The target was the ribonuclease VapC from Rhizobiaceae.

Target sequence: MFYIDTSALIALLVGETSVERVLDWFAKNGDRRTLVSEWTITEFSSALSVKARHERMPQELRQLALAGFNRMASQSLEILPIFSRHFVAAARLADDIDVGLRSGDALHLAVAMEAGAEIITLDKRFASAANALGGRSILL

Starting minibinder sequence: MEIKDINRRALKHMTQEERKKYLREIEELLIEAKRKLKREIESGDVSPEELERAEEDVMFLQVMAVLGAVAVEKYGILDREERERQ

Folding the sequences together gives this model.
Amino acid sequence: MFYIDTSALIALLVGETSVERVLDWFAKNGDRRTLVSEWTITEFSSALSVKARHERMPQELRQLALAGFNRMASQSLEILPIFSRHFVAAARLADDIDVGLRSGDALHLAVAMEAGAEIITLDKRFASAANALGGRSILL
Amino acid sequence: MEIKDINRRALKHMTQEERKKYLREIEELLIEAKRKLKREIESGDVSPEELERAEEDVMFLQVMAVLGAVAVEKYGILDREERERQ
Repeated sequence: MFYIDTSALIALLVGETSVERVLDWFAKNGDRRTLVSEWTITEFSSALSVKARHERMPQELRQLALAGFNRMASQSLEILPIFSRHFVAAARLADDIDVGLRSGDALHLAVAMEAGAEIITLDKRFASAANALGGRSILL
Repeated sequence: MEIKDINRRALKHMTQEERKKYLREIEELLIEAKRKLKREIESGDVSPEELERAEEDVMFLQVMAVLGAVAVEKYGILDREERERQ
């Protein structure tokens, strides 16, 4: 089981230079269950909005990426629900001052660890933090 | 085109016509994968592993169809914007 994070989803749906690494991983491993969570829905919209402002992305391209994500999530990905226990677990993960895990990433990690899923990410800091906290991650 | 060949094509280097053809090929593979899955469910005489693979093929091809459709529209928008700047 794999949990795909927002960095990889942005690359796929916007078409960043890293898209080929993410597509190659899907071709070799996409026959396995690929998970996201309800938190991913919020984070994707936020990350896309930030990217669009920074890069002055045309509104048509932003809306296209968002619609593509919504179709993929509804048709092809498993969306894990988030419960109070995930927020509690995430708080414990984020409490490690040596790792310094951000709250949004802590929630991803809590959900992925409960599911027994390996995190797939383009984010070096998140991959490193996940491994340090007893999770499993693959940096693409 | 077969499923194993899908990831070997860089969409950014294709023409728009090539991208549309690539999307149609993915959609044809998806139709066939859905038919195969339906037959395996209805027959009931395939192994659990074979059924899981058929389900995963459909899920993979659905993802690739979404990405292909997004790419076709993205490059159509970029091409239009380039012409308007000239």

Binding was never measured, and every structure and outcome described here is a computational prediction.

The first mutant carried Glu81Met, in helix 3 of the binder, and its predicted affinity was far higher. The starting design could not be placed reliably on the target, whereas Met81 lay against the target's loop residue Pro58. A flexible, nonpolar side chain probably suited the proline ring better than a carboxylate did. This mutant became the parent.

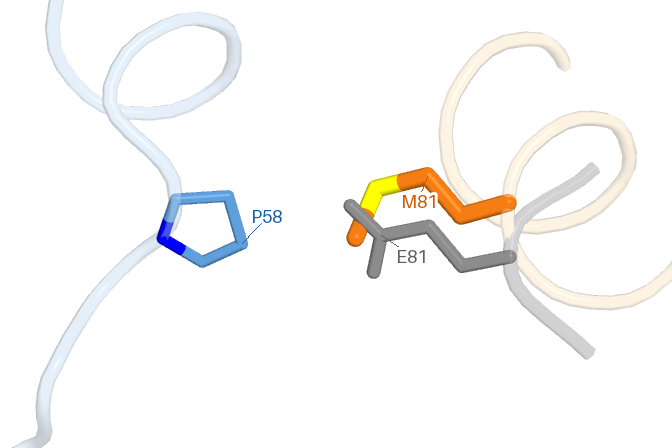
Glu81Met beside target Pro58, with the old side chain in gray, the new one in orange and target residues in blue. The close-ups each come from a single predicted structure, whose polar contacts are dashed; the text goes by what most predictions agree on, which may be fewer bonds.

Arg8Leu in helix 1, together with Glu56Gly in helix 3, gave a predicted gain. Arg8 had no consistent partner, but Leu8 met the target's Leu23. Glu56 had grazed target Gly30 and Arg32, and the glycine grazed Gly30 and Asp31. Binder Phe60 and Gln62 gained backbone hydrogen bonds to target Gly30 and Ser76, respectively, although some packing further along helix 3 was lost. Either the new hydrophobic contact or the extra room beside the target's loop could have helped. Both substitutions were carried forward.

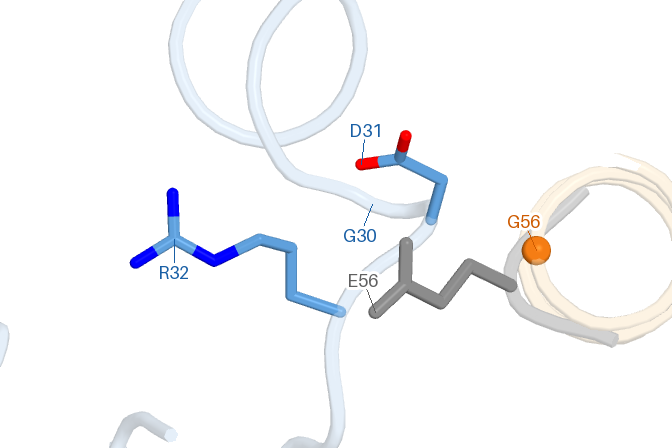
Glu56Gly with target Gly30, Asp31 and Arg32.

With Arg9Lys, in helix 1, predicted affinity was essentially unchanged. Like the arginine, the lysine rested against target Glu20 and formed a salt bridge with Asp24, which suggested that either positive side chain could serve this acidic patch. The parent was retained.

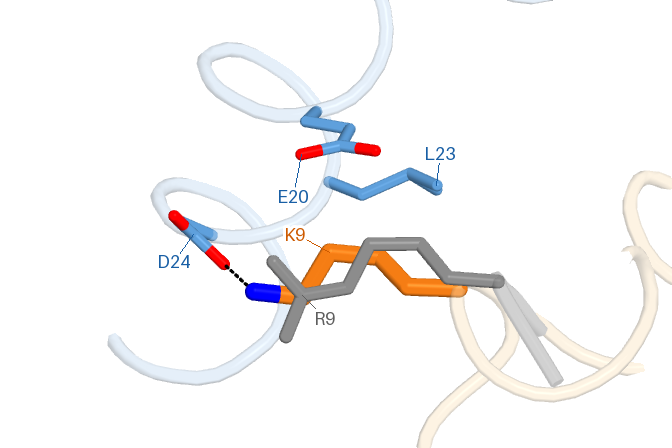
Arg9Lys with target Glu20, Leu23 and Asp24.

Ile77Trp, in helix 3, produced a large predicted loss and was dropped. The isoleucine had sat against target Glu60 and Leu61, while the tryptophan lay on Pro58 and Leu61. Binder Arg80 lost its salt bridge to target Glu60, and even the distant hydrogen bond from binder Phe60 to target Gly30 disappeared. The bulky indole may have displaced the whole helix.

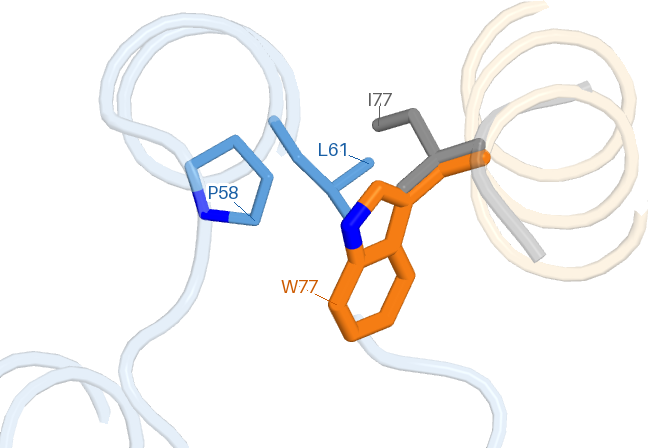
Ile77Trp near target Pro58 and Leu61, with the old binder superimposed on the new pose.

The next mutant combined Val70Tyr and Glu73Phe in helix 3, and predicted affinity was far lower. In the parent, Val70 had contacted target Leu13 and Leu64, with Glu73 also leaning on Leu64. The mutant had no dependable placement and was discarded. Two aromatic rings a turn apart might have crowded that leucine, but neither could be blamed individually.

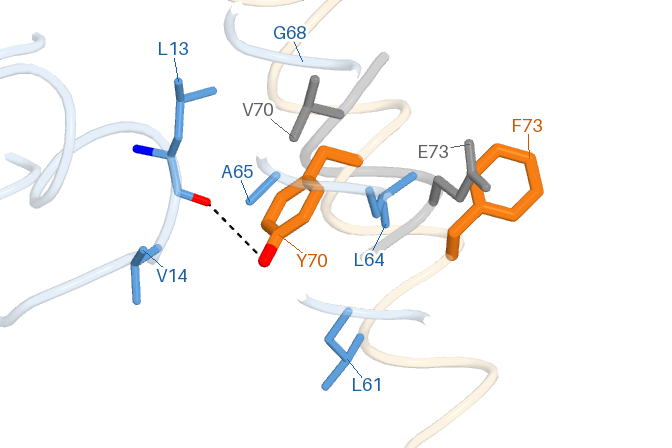
Val70Tyr and Glu73Phe with target Leu13, Val14, Leu61, Leu64, Ala65 and Gly68.

Val66Leu with Lys74His, both in helix 3, lowered predicted affinity. Leu66 kept the valine's partners, target Arg71 and Met72, and His74 settled against target Leu61, which the lysine had only brushed. Elsewhere, binder Met59 left target Arg32, and binder Gln62 lost its backbone hydrogen bond to target Ser76. Those indirect losses may explain the result, and the parent stayed.

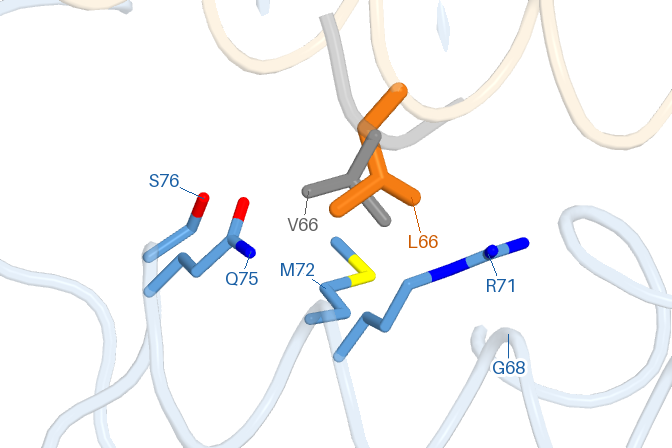
Val66Leu among target Gly68, Arg71, Met72, Gln75 and Ser76.

At the same positions, Val66Tyr and Lys74Leu brought a large predicted loss and were also set aside. No trustworthy arrangement of the complex emerged, so there were no new contacts to interpret. Tyrosine may have been too large for the valine's place against target Arg71 and Met72, though an effect of replacing the lysine could not be excluded.

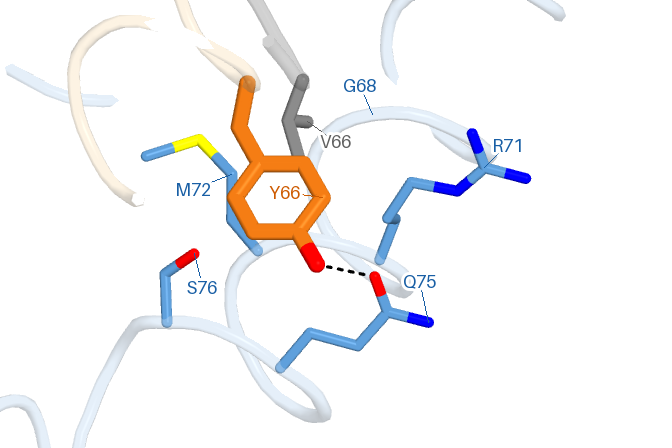
Val66Tyr among target Gly68, Arg71, Met72, Gln75 and Ser76.

Pairing Val70Trp with Lys74Asn left predicted affinity about where it was. Trp70 preserved the valine's contacts with target Leu13 and Leu64 and added a hydrogen bond to the Leu13 backbone. Asn74 lay against target Leu64, where the lysine had made only glancing contact. Position 70 evidently had room for a large ring, but the pair offered no net benefit and was not kept.

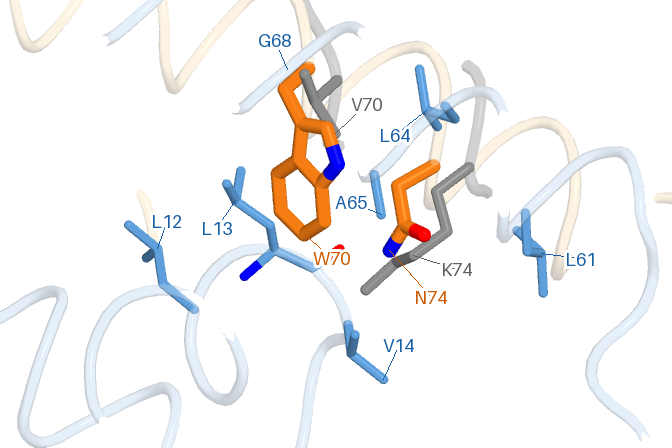
Val70Trp and Lys74Asn with target Leu12, Leu13, Val14, Leu61, Leu64, Ala65 and Gly68.

For Leu67Asp, in helix 3, predicted affinity was lower than the parent's. The leucine had nestled against target Leu12 and Met72, whereas the aspartate reached only Leu12, and binder Phe60 came away from target Gly30. A short, charged side chain probably paid a price for shedding water on this nonpolar surface. Leucine was retained.

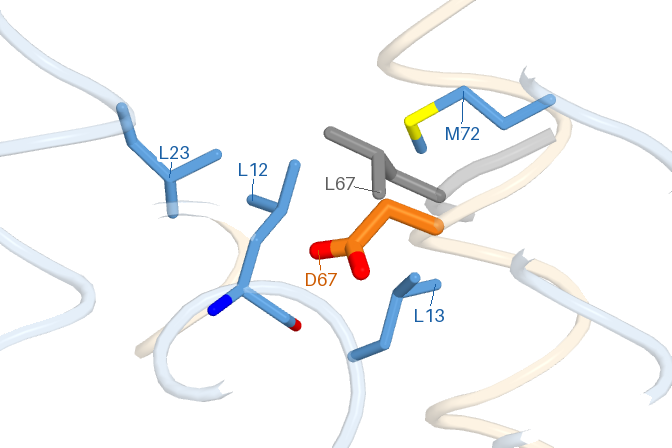
Leu67Asp with target Leu12, Leu13, Leu23 and Met72.

Val70Trp on its own made no appreciable difference to predicted affinity. The indole covered target Leu12 as well as the valine's partners, Leu13 and Leu64. It was again tolerated, although the contacts did not explain why the wider coverage earned nothing. The parent kept its valine.

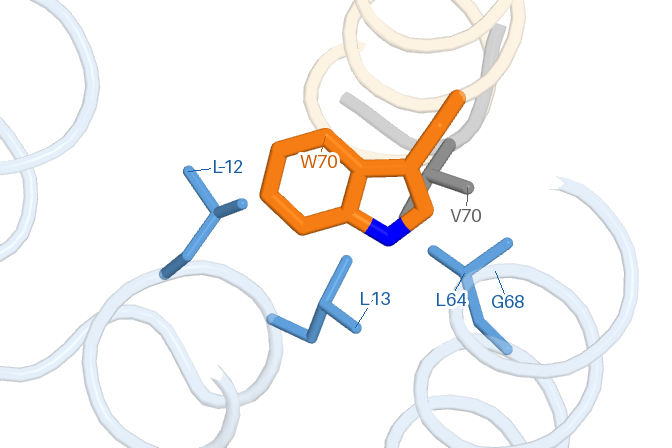
Val70Trp with target Leu12, Leu13, Leu64 and Gly68.

Arg9Glu in helix 1 and Leu78Asn in helix 3 together caused a large predicted loss. Glu9 gave up the arginine's salt bridge to target Asp24 and put a negative charge near target Glu20. Position 78 only skimmed target Leu61 before and after, and the backbone hydrogen bonds from binder Phe60 and Gln62 were lost. Charge repulsion seemed the likelier cause, though it was not tested alone. Neither substitution was kept.

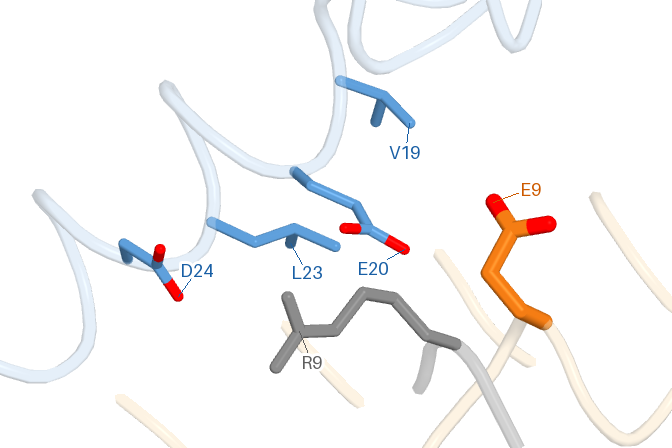
Arg9Glu with target Val19, Glu20, Leu23 and Asp24.

A mutant with Met64Leu and Glu73Leu, both in helix 3, had lower predicted affinity and was dropped. Binder Met64 had reached target Phe26, but the shorter, branched leucine merely grazed target Leu23. Position 73 stayed against the target's Leu64. Binder Phe60 also lost its backbone hydrogen bond, and binder Glu52 approached the like-charged target Asp31, so several changes may have shared the cost.

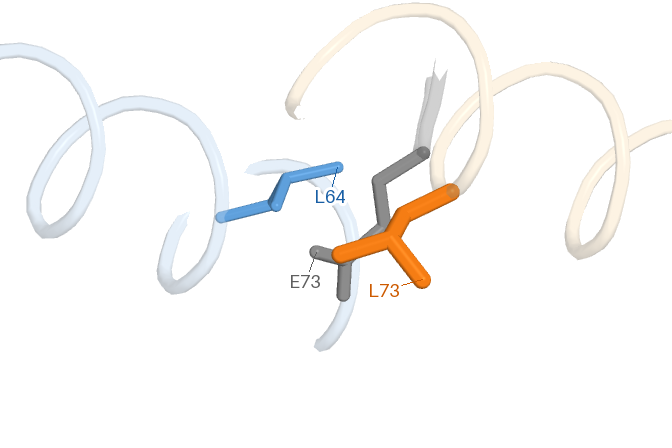
Glu73Leu beside target Leu64.

When Glu73Leu was combined instead with Leu8Tyr, predicted affinity was far lower. Tyr8 still met target Leu23, and Leu73 still met target Leu64. As in the preceding mutant, binder Met59 left target Arg32 and the backbone hydrogen bond to target Gly30 vanished. That cast some suspicion on the shared Glu73Leu, but the contacts did not account for the size of the loss. The parent stood.

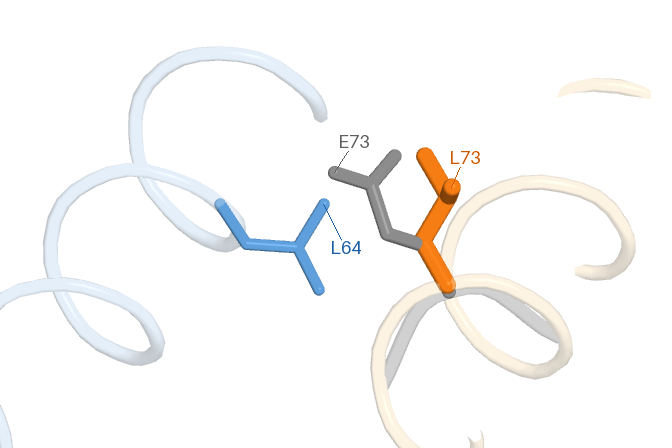
Glu73Leu, from the mutant also carrying Leu8Tyr, beside target Leu64.

Val63Lys, in helix 3, raised predicted affinity. The valine had contacted target Phe26 and Ser76, with a backbone hydrogen bond to the serine. Lysine lay along both residues and extended to Gly30, exchanging that bond for hydrogen bonds to the backbone of target Gly30 and Arg32. Its hydrocarbon stem apparently preserved the packing while its amino group engaged the loop's carbonyls. This mutant became the parent.

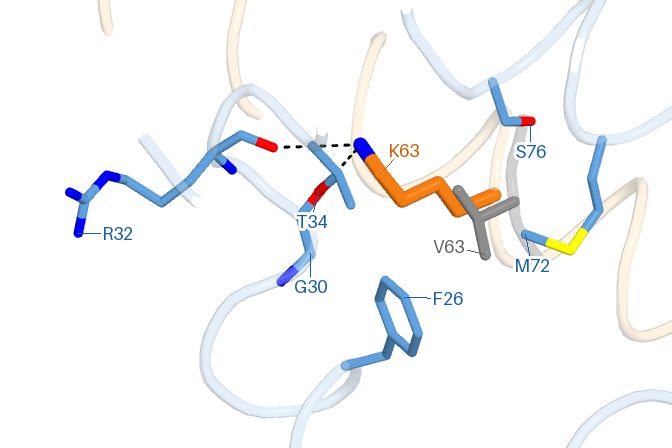
Val63Lys with target Phe26, Gly30, Arg32, Thr34, Met72 and Ser76.

In this background, Arg9Lys had little effect on predicted affinity. The parent's arginine formed salt bridges with target Glu20 and Asp24. Lysine kept the Asp24 bridge and still lay against Glu20 and Leu23, so the bridge to Glu20 seemed dispensable. Arginine remained in place.

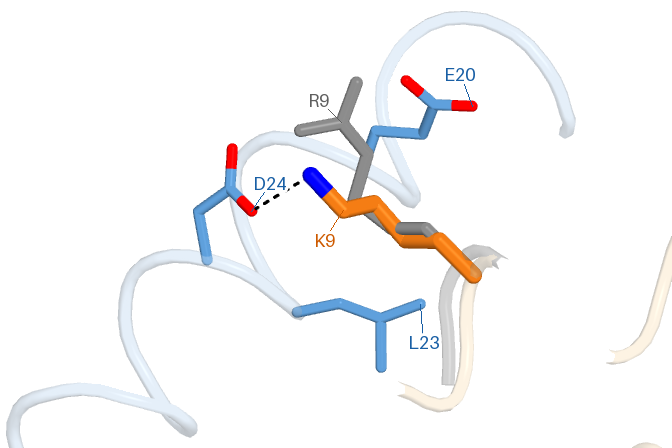
Arg9Lys in the Lys63 background, with target Glu20, Leu23 and Asp24.

Ala65Glu and Met81Tyr, both in helix 3, yielded neither a clear predicted gain nor a loss. Ala65 had lacked a regular partner, whereas Glu65 formed a salt bridge with target Arg71. Tyr81 kept the methionine's contact with target Pro58 and hydrogen bonded to Glu60. Binder Gln62, however, lost its backbone hydrogen bond to target Ser76, perhaps offsetting these additions. The pair was not adopted.

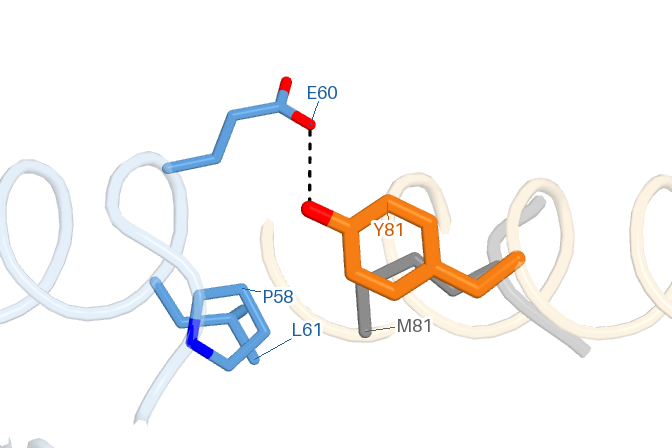
Met81Tyr with target Pro58, Glu60 and Leu61.

The Ala65Gln mutant roughly matched the parent in predicted affinity and did not replace it. Unlike alanine, glutamine hydrogen bonded to target Arg71, but the backbone bond between binder Gln62 and target Ser76 again disappeared. A polar contact here may also have been worth little because water competes for the same groups.

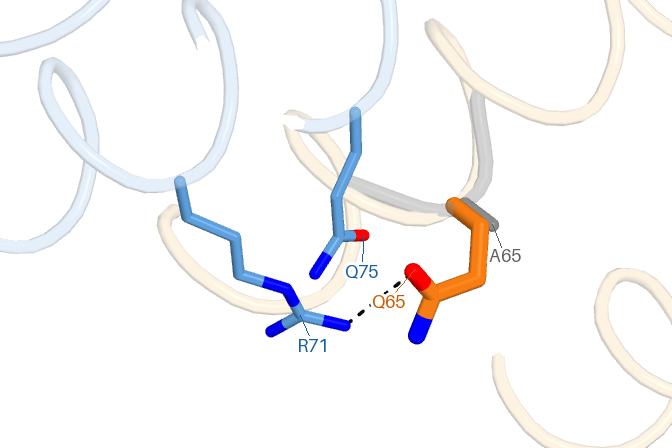
Ala65Gln with target Arg71 and Gln75.

Ala65Tyr together with Val70Phe gave higher predicted affinity. Tyr65 made only light contact with target Arg71, while Phe70 kept the valine's partners, target Leu13 and Leu64, and also covered Gly68. Binder Met64 gained contact with target Phe26. A helical glycine leaves a shallow hollow that a flat ring can fill, which made Phe70 a plausible contributor, but neither substitution was tested separately. Both passed into the parent.

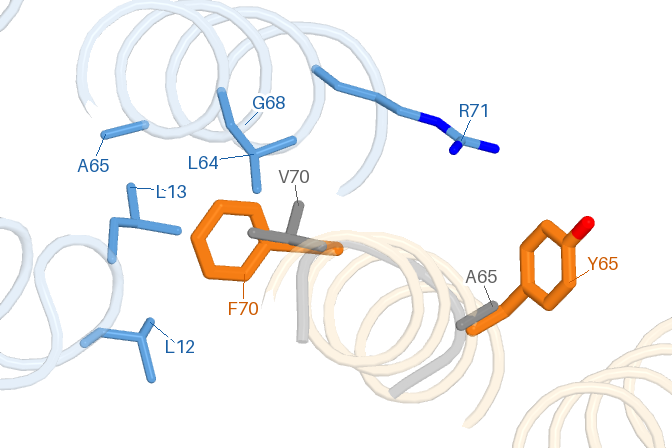
Val70Phe and Ala65Tyr with target Leu12, Leu13, Leu64, Ala65, Gly68 and Arg71.

Arg80Lys, in helix 3, left predicted affinity much the same. The arginine had formed a salt bridge with target Glu60, and the lysine found no lasting partner, so that bridge probably contributed little. The parent was retained.

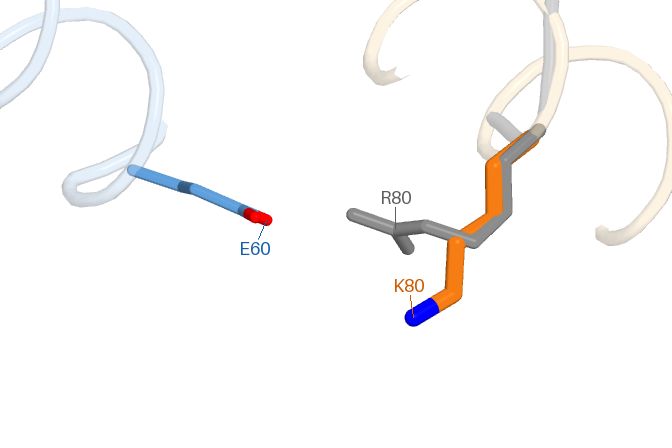
Arg80Lys with target Glu60.

The best design overall therefore carried Arg8Leu, Glu56Gly, Val63Lys, Ala65Tyr, Val70Phe and Glu81Met. Its interface was modelled with confidence, and its predicted affinity was far higher than that of the starting design.

Final sequence: MEIKDINLRALKHMTQEERKKYLREIEELLIEAKRKLKREIESGDVSPEELERAEGDVMFLQKMYVLGAFAVEKYGILDRMERERQ

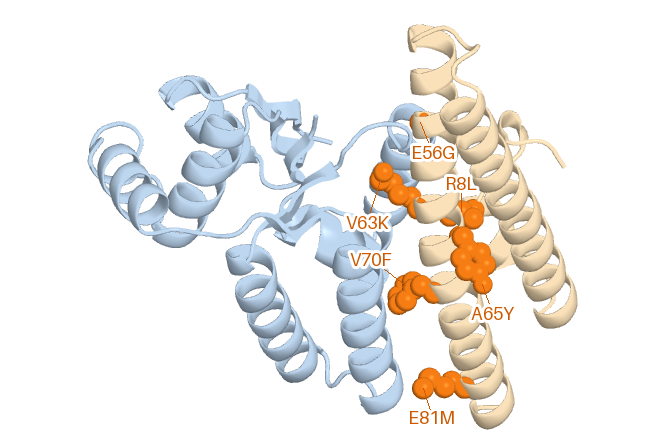
The whole final complex, with the target in pale blue, the binder in pale orange and the side chains that differ from the start as orange spheres.

Against this target, the predictions favored a largely nonpolar face on binder helix 3. Met64 lay on target Phe26, Val66 on target Arg71, Met72 and Gln75, Leu67 on target Leu12, Phe26 and Met72, and Ile77 on target Glu60 and Leu61. Position 70 accepted valine or tryptophan over target Leu13 and Leu64, and did best as phenylalanine in company with Tyr65. Opposite target Pro58, position 81 strongly preferred methionine to glutamate, with tyrosine tolerated in a double mutant.

At the target's loop from Gly30 to Arg33, the favored arrangement had binder Met59 and Phe60 lying close, with the Phe60 backbone and a long Lys63 supplying hydrogen bonds. Helix 1 offered Leu8 to target Leu23 and a positive side chain at position 9, either arginine or lysine, to target Glu20 and Asp24.

The predictions argued against acidic residues at binder positions 67 and 81, probably also at 9, and against tryptophan at 77. Larger residues at 66, hydrophobic replacements for Glu73, leucine at 64 and tyrosine at 8 were suspect too, though seen only in double mutants. Extra polar contacts to target Arg71 or Glu60 brought no clear predicted gain, so well-fitted packing and hydrogen bonds to the loop's backbone appeared to matter more.